# Editing a nanobody against a DUF1659 protein

The target is a DUF1659 domain-containing protein from Selenomonas sp.

Target sequence: MVVIPQRSRADDDRAALLRYKGGFIMEAKKEDKTCALKLKCVKGQTESGRDVYTMLTFSHVNPEVADGDMFEVAGLIGRLQEMTVADVVRADSASLVAE

Starting nanobody, numbered sequentially along the chain: QVQLVESGGGLVQAGGSLRLSCAASGRTSSIKVTGWFRQAQGKEREFVATIFVKVGIPYYTNSVKGRFTISRDDATNTVYLQMNSLKPEDTAIYYCAAAWQLTSLNIDSEGFYAYWGQGTQVTVSS

Computed backbone of the complex, before any changes:
Amino acid sequence: MVVIPQRSRADDDRAALLRYKGGFIMEAKKEDKTCALKLKCVKGQTESGRDVYTMLTFSHVNPEVADGDMFEVAGLIGRLQEMTVADVVRADSASLVAE
Amino acid sequence: QVQLVESGGGLVQAGGSLRLSCAASGRTSSIKVTGWFRQAQGKEREFVATIFVKVGIPYYTNSVKGRFTISRDDATNTVYLQMNSLKPEDTAIYYCAAAWQLTSLNIDSEGFYAYWGQGTQVTVSS
Repeated sequence: MVVIPQRSRADDDRAALLRYKGGFIMEAKKEDKTCALKLKCVKGQTESGRDVYTMLTFSHVNPEVADGDMFEVAGLIGRLQEMTVADVVRADSASLVAE
Repeated sequence: QVQLVESGGGLVQAGGSLRLSCAASGRTSSIKVTGWFRQAQGKEREFVATIFVKVGIPYYTNSVKGRFTISRDDATNTVYLQMNSLKPEDTAIYYCAAAWQLTSLNIDSEGFYAYWGQGTQVTVSS
């Protein structure tokens, strides 16, 4: 059996079964990759002087793009808005499937 | 070099939609940003929207947010501007513009862009 239904129930039941049957570890690959760029911006300060943050999120970013290209774009967008960018975050997500 | 050719302009009633295309040819692999500017008769040319080609992030001027969508087809090196809910004030010549280099200028500035198309007329009737 080579089906890996990774909804977490049987979690690695199928993987354990494959180990048991064949004594090998299956190759896996990512599918349905998504990527977002998030800018953590200073929105203001509390009365005690601590920074208050908000997130500017740009969804549907090309998941194959290099981090350097992403960071460049974050800088260009950061210059176009008034809040200070405290952090640049890349968020990637993917399904793992058997190869 | 790079050449940009706009198409898809025309006459449409207010509330209608048009899709503009900007086809790039030449050394297109160097293009980092492609966008749209527009110029109404008697006015200065103004920024509309741009897309960071590799990353895929769009940026819009406030007056078109929610109505216009910029996108890119990597296979054809073509950038599209989908214009919905058109208003008579959207009437203008629309110019495609591209940059191969990211400079210290802002991306809503004409000076940021090195390559320009000839423009396509969009007319929105009331």

All structures and effects on binding here are computed predictions rather than measurements.

## Candidate 1

It seems that Phe52Met + Lys54Tyr + Thr103Leu, placed in the starting nanobody, is strongly unfavorable to predicted binding. In the parent's CDR2, Phe52 rests on the target's helical Val73, Leu76 and Ile77, and Lys54 forms a salt bridge with target Asp69. Thr103, in CDR3, hydrogen-bonds through backbone to target Arg79. The candidate gives up a ring and a charge together and cannot be placed reliably, so no single edit can be blamed.

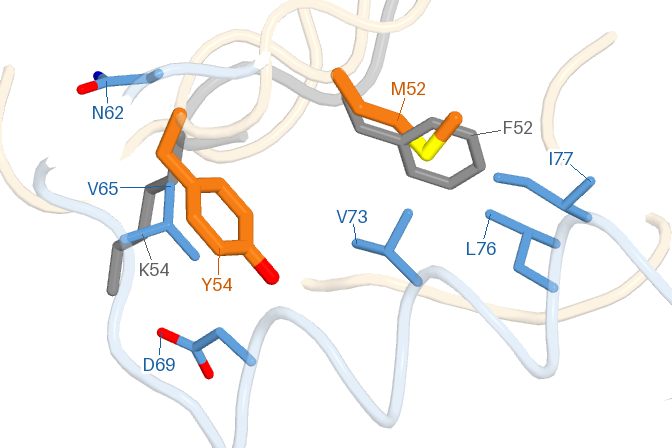
Lys54Tyr and Phe52Met near target Asn62, Asp69, Val73, Leu76 and Ile77, with old side chains gray, new ones orange and target residues blue. These views use one predicted model apiece and draw its polar contacts as dashes; the description keeps to bonds found in a majority of the models.

## Candidate 2

Introduced into the parent, Ile57Val + Ala114Asp is a predicted setback. Ile57, in CDR2, lies against target Leu37, Phe58 and Val61, while Ala114, in CDR3, has no lasting contact. The candidate's placement is uncertain, and the shorter side chain cannot be separated from the added charge.

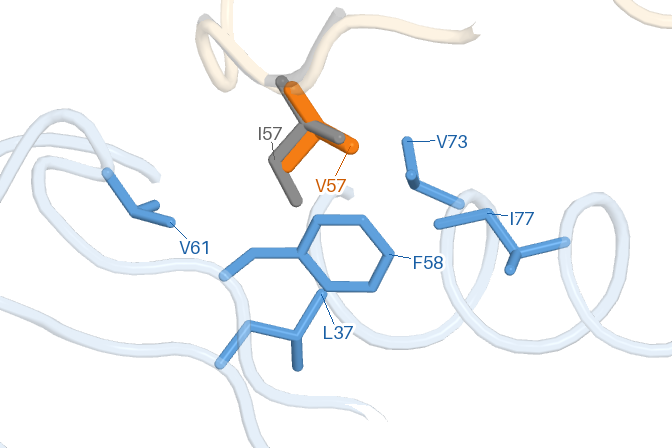
Ile57Val with target Leu37, Phe58, Val61, Val73 and Ile77.

## Candidate 3

With Tyr59Asn, predicted association is heavily disfavored relative to the parent. The CDR2 tyrosine leans on target Leu80, and without it no dependable arrangement emerges. A small polar amide is probably a poor cover for that leucine.

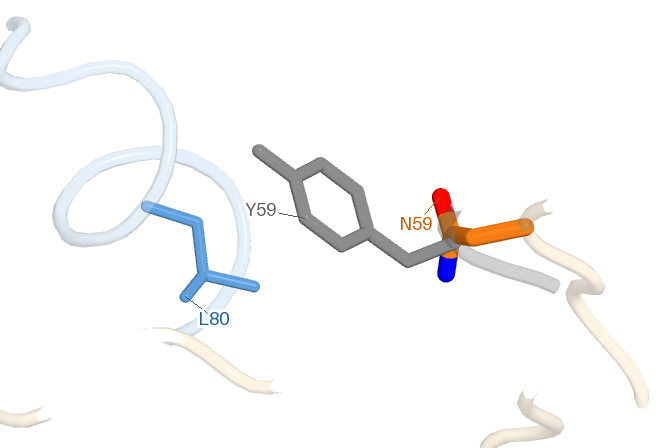
Tyr59Asn beside target Leu80.

## Candidate 4

Lys32Leu + Leu102Phe appears strongly unfavorable to modelled binding. Lys32, in CDR1, only grazes target Glu72, and Leu102, in CDR3, sits against target Glu72 and Leu76. Removing a positive charge near the glutamate could matter, as could the added bulk, but the complex is too uncertain to say.

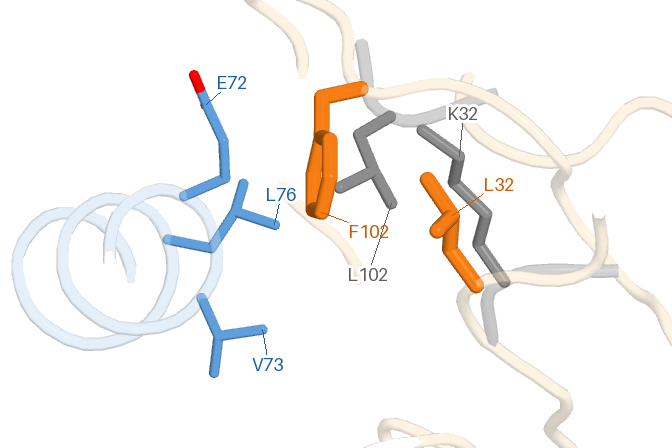
Leu102Phe and Lys32Leu near target Glu72, Val73 and Leu76.

## Candidate 5

Thr103Glu + Ile107Met is a large predicted setback. In the parent's CDR3, Thr103 makes its backbone hydrogen bond to target Arg79 and Ile107 contacts target Leu80. A glutamate might seem a natural partner for the arginine, but this candidate finds no convincing fit, and either edit could be responsible.

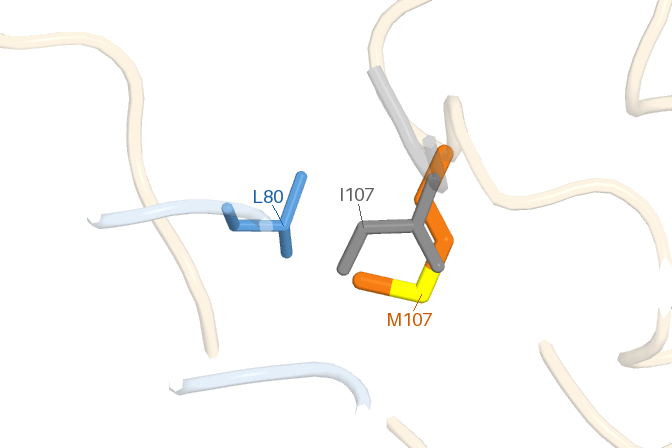
Ile107Met beside target Leu80.

## Candidate 6

For the nanobody carrying Gly56Tyr, predicted association is favored over the parent. The CDR2 glycine only brushes target His60, whereas tyrosine lies along Val61 and Asn62 of the same target loop. That added surface seems to outweigh the loss of the Lys54 salt bridge and the Val55 contact, both with target Asp69. This candidate becomes the parent.

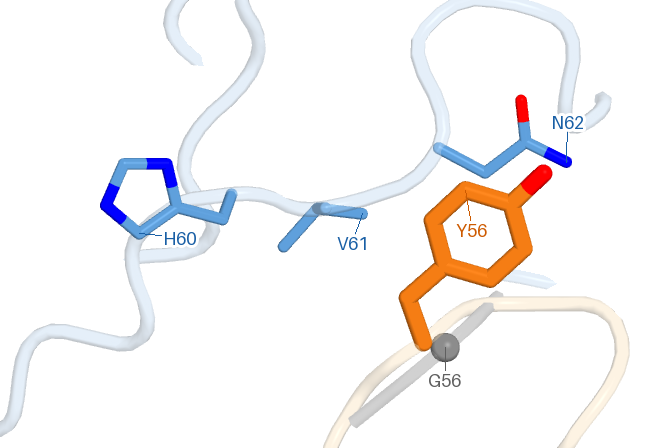
Gly56Tyr with target His60, Val61 and Asn62.

## Candidate 7

It seems that Pro58Ile + Leu105Met is unfavorable to predicted binding. Either residue at CDR2 position 58 just skims target Phe58, and Met105, in CDR3, keeps the backbone hydrogen bond to target Arg79. The binder's Ile57 even gains target Ile77, so the contacts do not explain the decline.

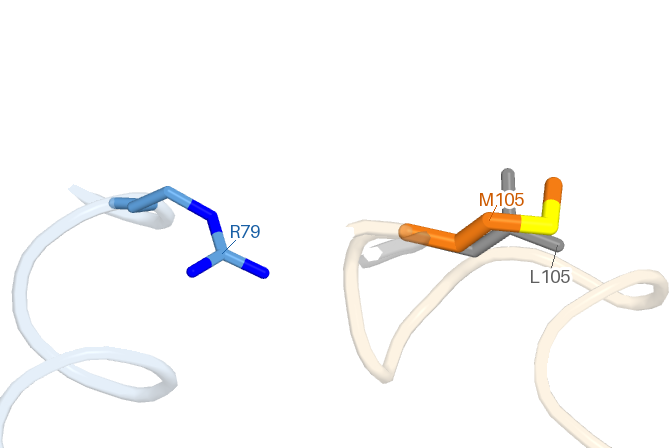
Leu105Met beside target Arg79.

## Candidate 8

Introduced alone, Leu105Ala is a setback for modelled binding. The hydrogen bond to target Arg79 survives, as expected for a backbone interaction. The contacts offer no reason why trimming the leucine costs something in this parent.

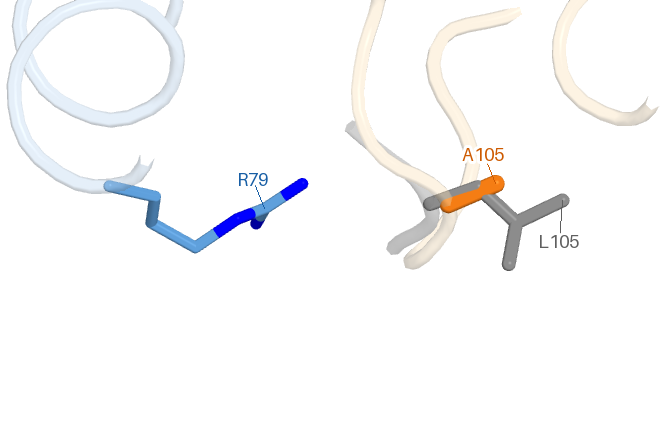
Leu105Ala beside target Arg79.

## Candidate 9

With Tyr56Phe, predicted association is on par with the parent, which keeps its tyrosine. Phenylalanine covers the same target residues, Val61 and Asn62, suggesting that the hydroxyl contributes little.

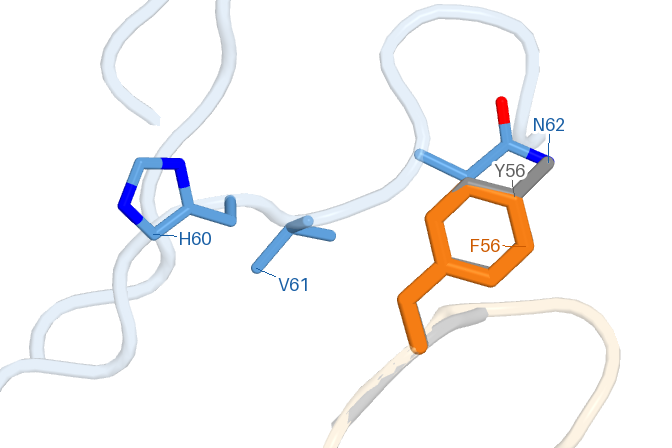
Tyr56Phe with target His60, Val61 and Asn62.

## Candidate 10

Tyr59Arg looks unfavorable to predicted binding. Tyrosine now spans target Ile77 and Leu80, but arginine retains only Leu80. Elsewhere, the binder's Phe52 loses target Ile77, Ile57 trades target Leu37 for Ile77, and Leu105 loses its hydrogen bond to target Arg79. A new salt bridge from Lys32 to target Glu72 and a Val55 contact with target Met70 do not compensate. As with asparagine, a polar replacement seems ill suited to this nonpolar patch.

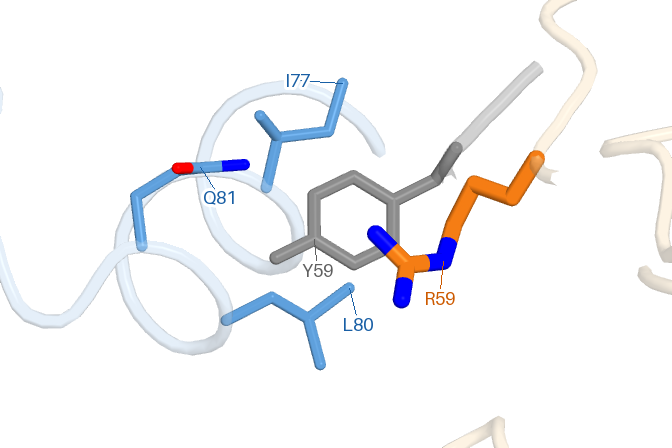
Tyr59Arg with target Ile77, Leu80 and Gln81.

## Candidate 11

Placed in the parent, Asn106Met is a predicted setback. The CDR3 asparagine rests against target Leu80, while methionine, though more hydrophobic, makes no persistent contact. Again Phe52 loses target Ile77, Ile57 shifts from target Leu37 to Ile77, and the Leu105 bond to target Arg79 goes. Asparagine may help hold the loop in shape.

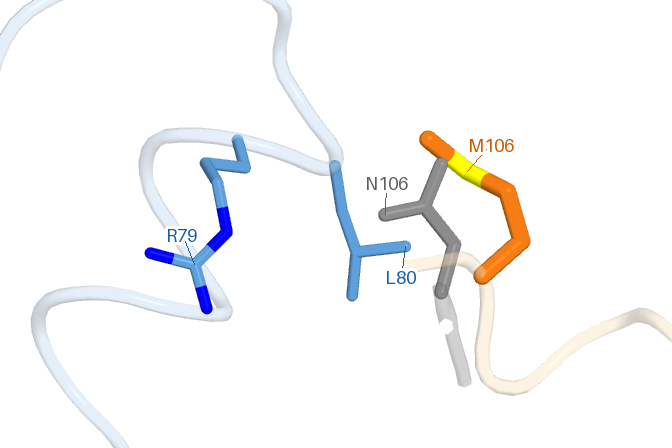
Asn106Met with target Arg79 and Leu80.

## Candidate 12

For Val55Leu + Tyr59Ile + Asn106Tyr, modelled association is disfavored relative to the parent. Leu55, in CDR2, keeps the main-chain hydrogen bond with target Asn62 and adds target Val61 and Met70. Tyr106 still meets target Leu80, but Ile59 hardly reaches it. Phe52 loses target Ile77, and Leu105 its bond to target Arg79. Position 59 may need reach as well as hydrophobicity, though this combination cannot establish that.

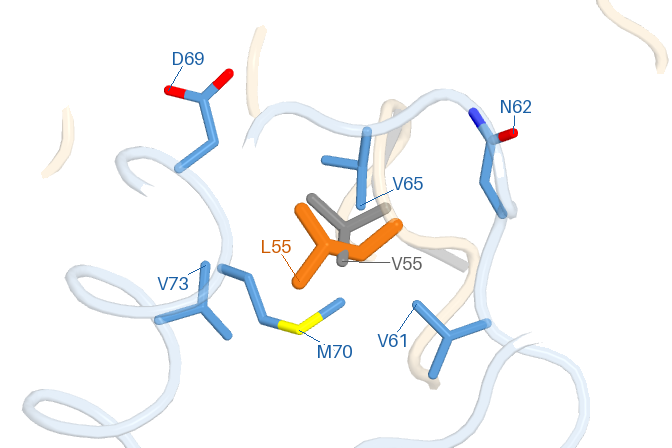
Val55Leu with target Val61, Asn62, Val65, Asp69, Met70 and Val73.

## Candidate 13

It seems that Ile57Glu + Leu102Asn + Thr103Val is strongly unfavorable to predicted binding. The parent's Ile57 nestles among target Leu37, Phe58, Val61 and Val73, Leu102 covers target Glu72 and Leu76, and Thr103 is now peripheral. The candidate has no trustworthy placement. Burying a carboxylate in a nonpolar pocket is a plausible cause, although the other edits may contribute.

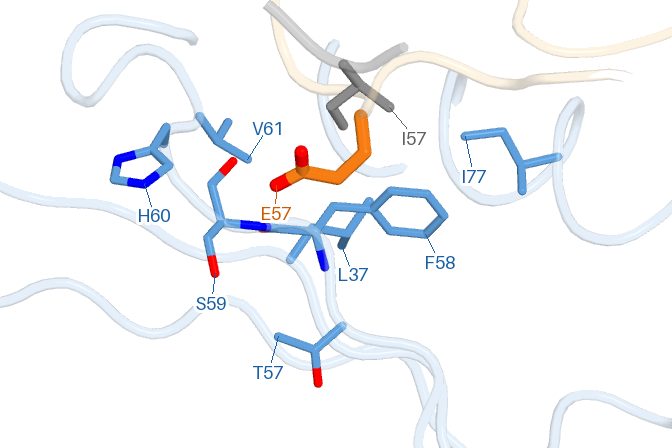
Ile57Glu, laid onto the parent's pose, with target Leu37, Phe58, His60, Val61 and Ile77.

## Candidate 14

On its own, Phe52Pro is a large predicted setback. Phenylalanine covers target Val73, Leu76 and Ile77, and with proline the complex is no longer well defined. Proline removes the aromatic surface and constrains the backbone, and either could unsettle CDR2.

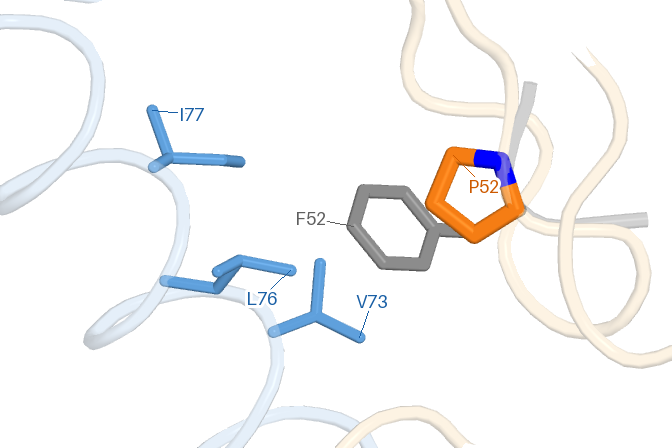
Phe52Pro with target Val73, Leu76 and Ile77.

## Candidate 15

With Ile57Val + Ile107Leu, predicted association is favored over the parent. Val57 gives up target Leu37 and gains Ile77, keeping Phe58, Val61 and Val73. Leu107 adds target Leu76 to its contact with Leu80. Both remain hydrophobic and may fit the helical face better, but the credit is shared. Valine's poor showing in candidate 2 may therefore reflect Ala114Asp or the earlier parent. Both edits carry forward.

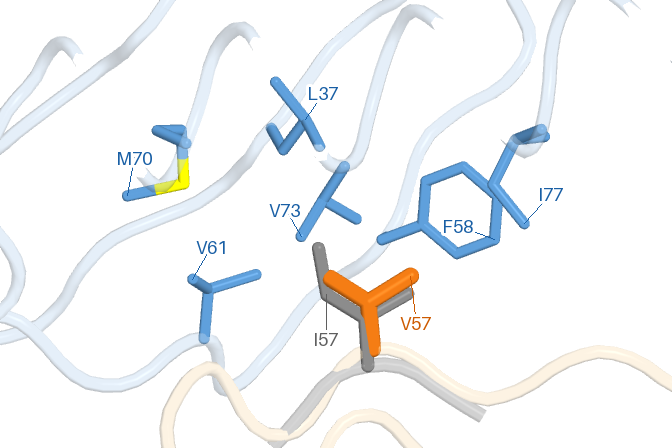
Ile57Val with target Leu37, Phe58, Val61, Met70, Val73 and Ile77.

## Candidate 16

Val55Leu + Asp108Met appears unfavorable to modelled binding. Leu55 again reaches target Met70, while Met108, in CDR3, loses the aspartate's glancing contact with target Leu80. Nearby, Tyr56 loses target Val61, Val57 loses target Val73, and Tyr59 loses target Ile77. The larger leucine may displace its CDR2 neighbors, though it is never tested alone.

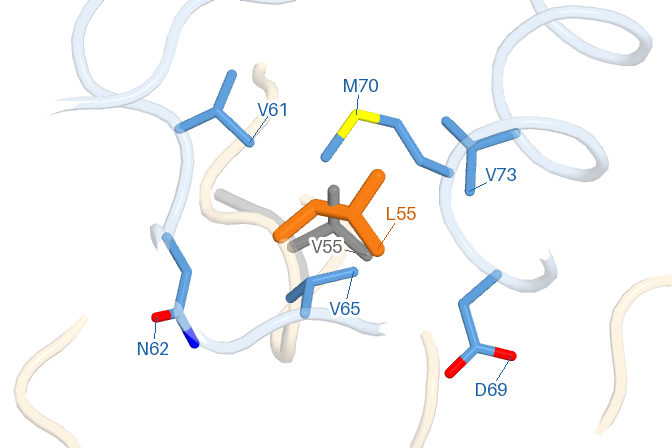
Val55Leu with target Val61, Asn62, Val65, Asp69, Met70 and Val73.

## Candidate 17

Introduced into the parent, Tyr56Asn + Leu102Tyr + Leu105Ala is a predicted improvement, and all three edits are kept. Asn56 exchanges the ring's contacts for a hydrogen bond to the backbone of target His60. Tyr102 lies on target Glu72 and Leu76, as leucine did, so a ring is acceptable here despite candidate 4. Ala105 preserves the backbone bond to target Arg79. Since Leu105Ala alone was a setback, its partners may outweigh it, or its effect may depend on context.

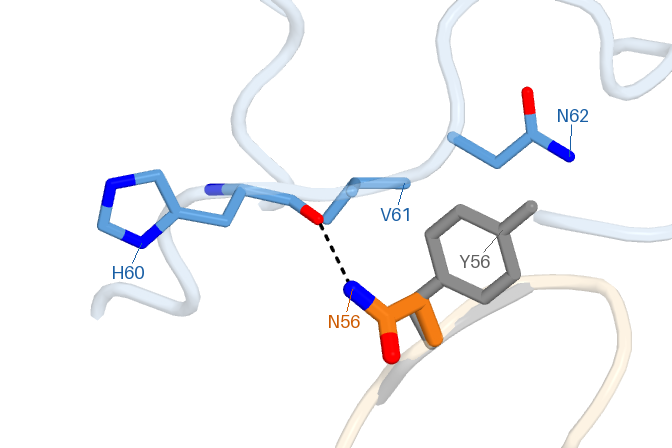
Tyr56Asn with target His60, Val61 and Asn62.

## What this target wants

Candidate 17 is the best design overall, differing from the start by Gly56Asn + Ile57Val + Leu102Tyr + Leu105Ala + Ile107Leu. Its predicted binding is far better than the starting nanobody's, with moderate confidence in the interface.

Final sequence: QVQLVESGGGLVQAGGSLRLSCAASGRTSSIKVTGWFRQAQGKEREFVATIFVKVNVPYYTNSVKGRFTISRDDATNTVYLQMNSLKPEDTAIYYCAAAWQYTSANLDSEGFYAYWGQGTQVTVSS

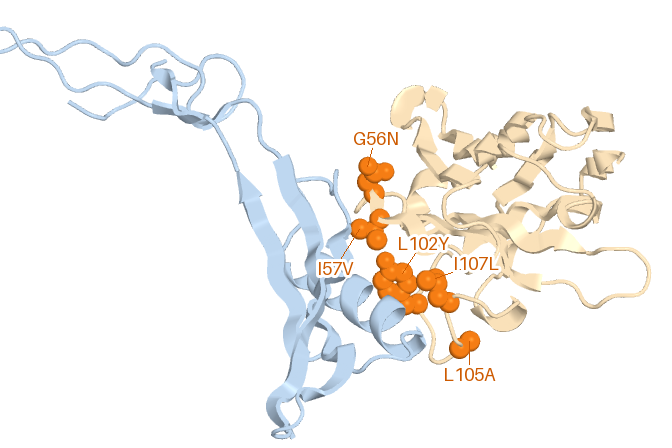
The final complex, with the target pale blue, the binder pale orange and side chains that differ from the start as orange spheres.

The predictions favor hydrophobic cover for the target's helical Val73, Leu76, Ile77 and Leu80, with the binder's aromatic Phe52 and Tyr59 left in place. Binder position 57 suits a branched aliphatic residue against target Phe58, Val61 and Val73. Along the target loop, Lys54 and Val55 make backbone hydrogen bonds to target Asn62, while position 56 can offer either a ring or, in the final combination, an amide directed at the backbone of target His60.

In CDR3, the favored design puts tyrosine at 102 against target Glu72 and Leu76, and backbone hydrogen bonds from residues 103 to 105 to target Arg79. Asn106, Leu107 and Asp108 gather around target Leu80, and Phe112 meets target Leu76.

The predictions argue most directly against proline at binder position 52, asparagine or arginine at 59, and methionine at 106. A charge at 57, leucine at 55 and replacements for Thr103 also look unpromising, though only in combinations. Salt bridges appear secondary to nonpolar fit and backbone hydrogen bonding, since the design improves while losing one and declines while gaining another.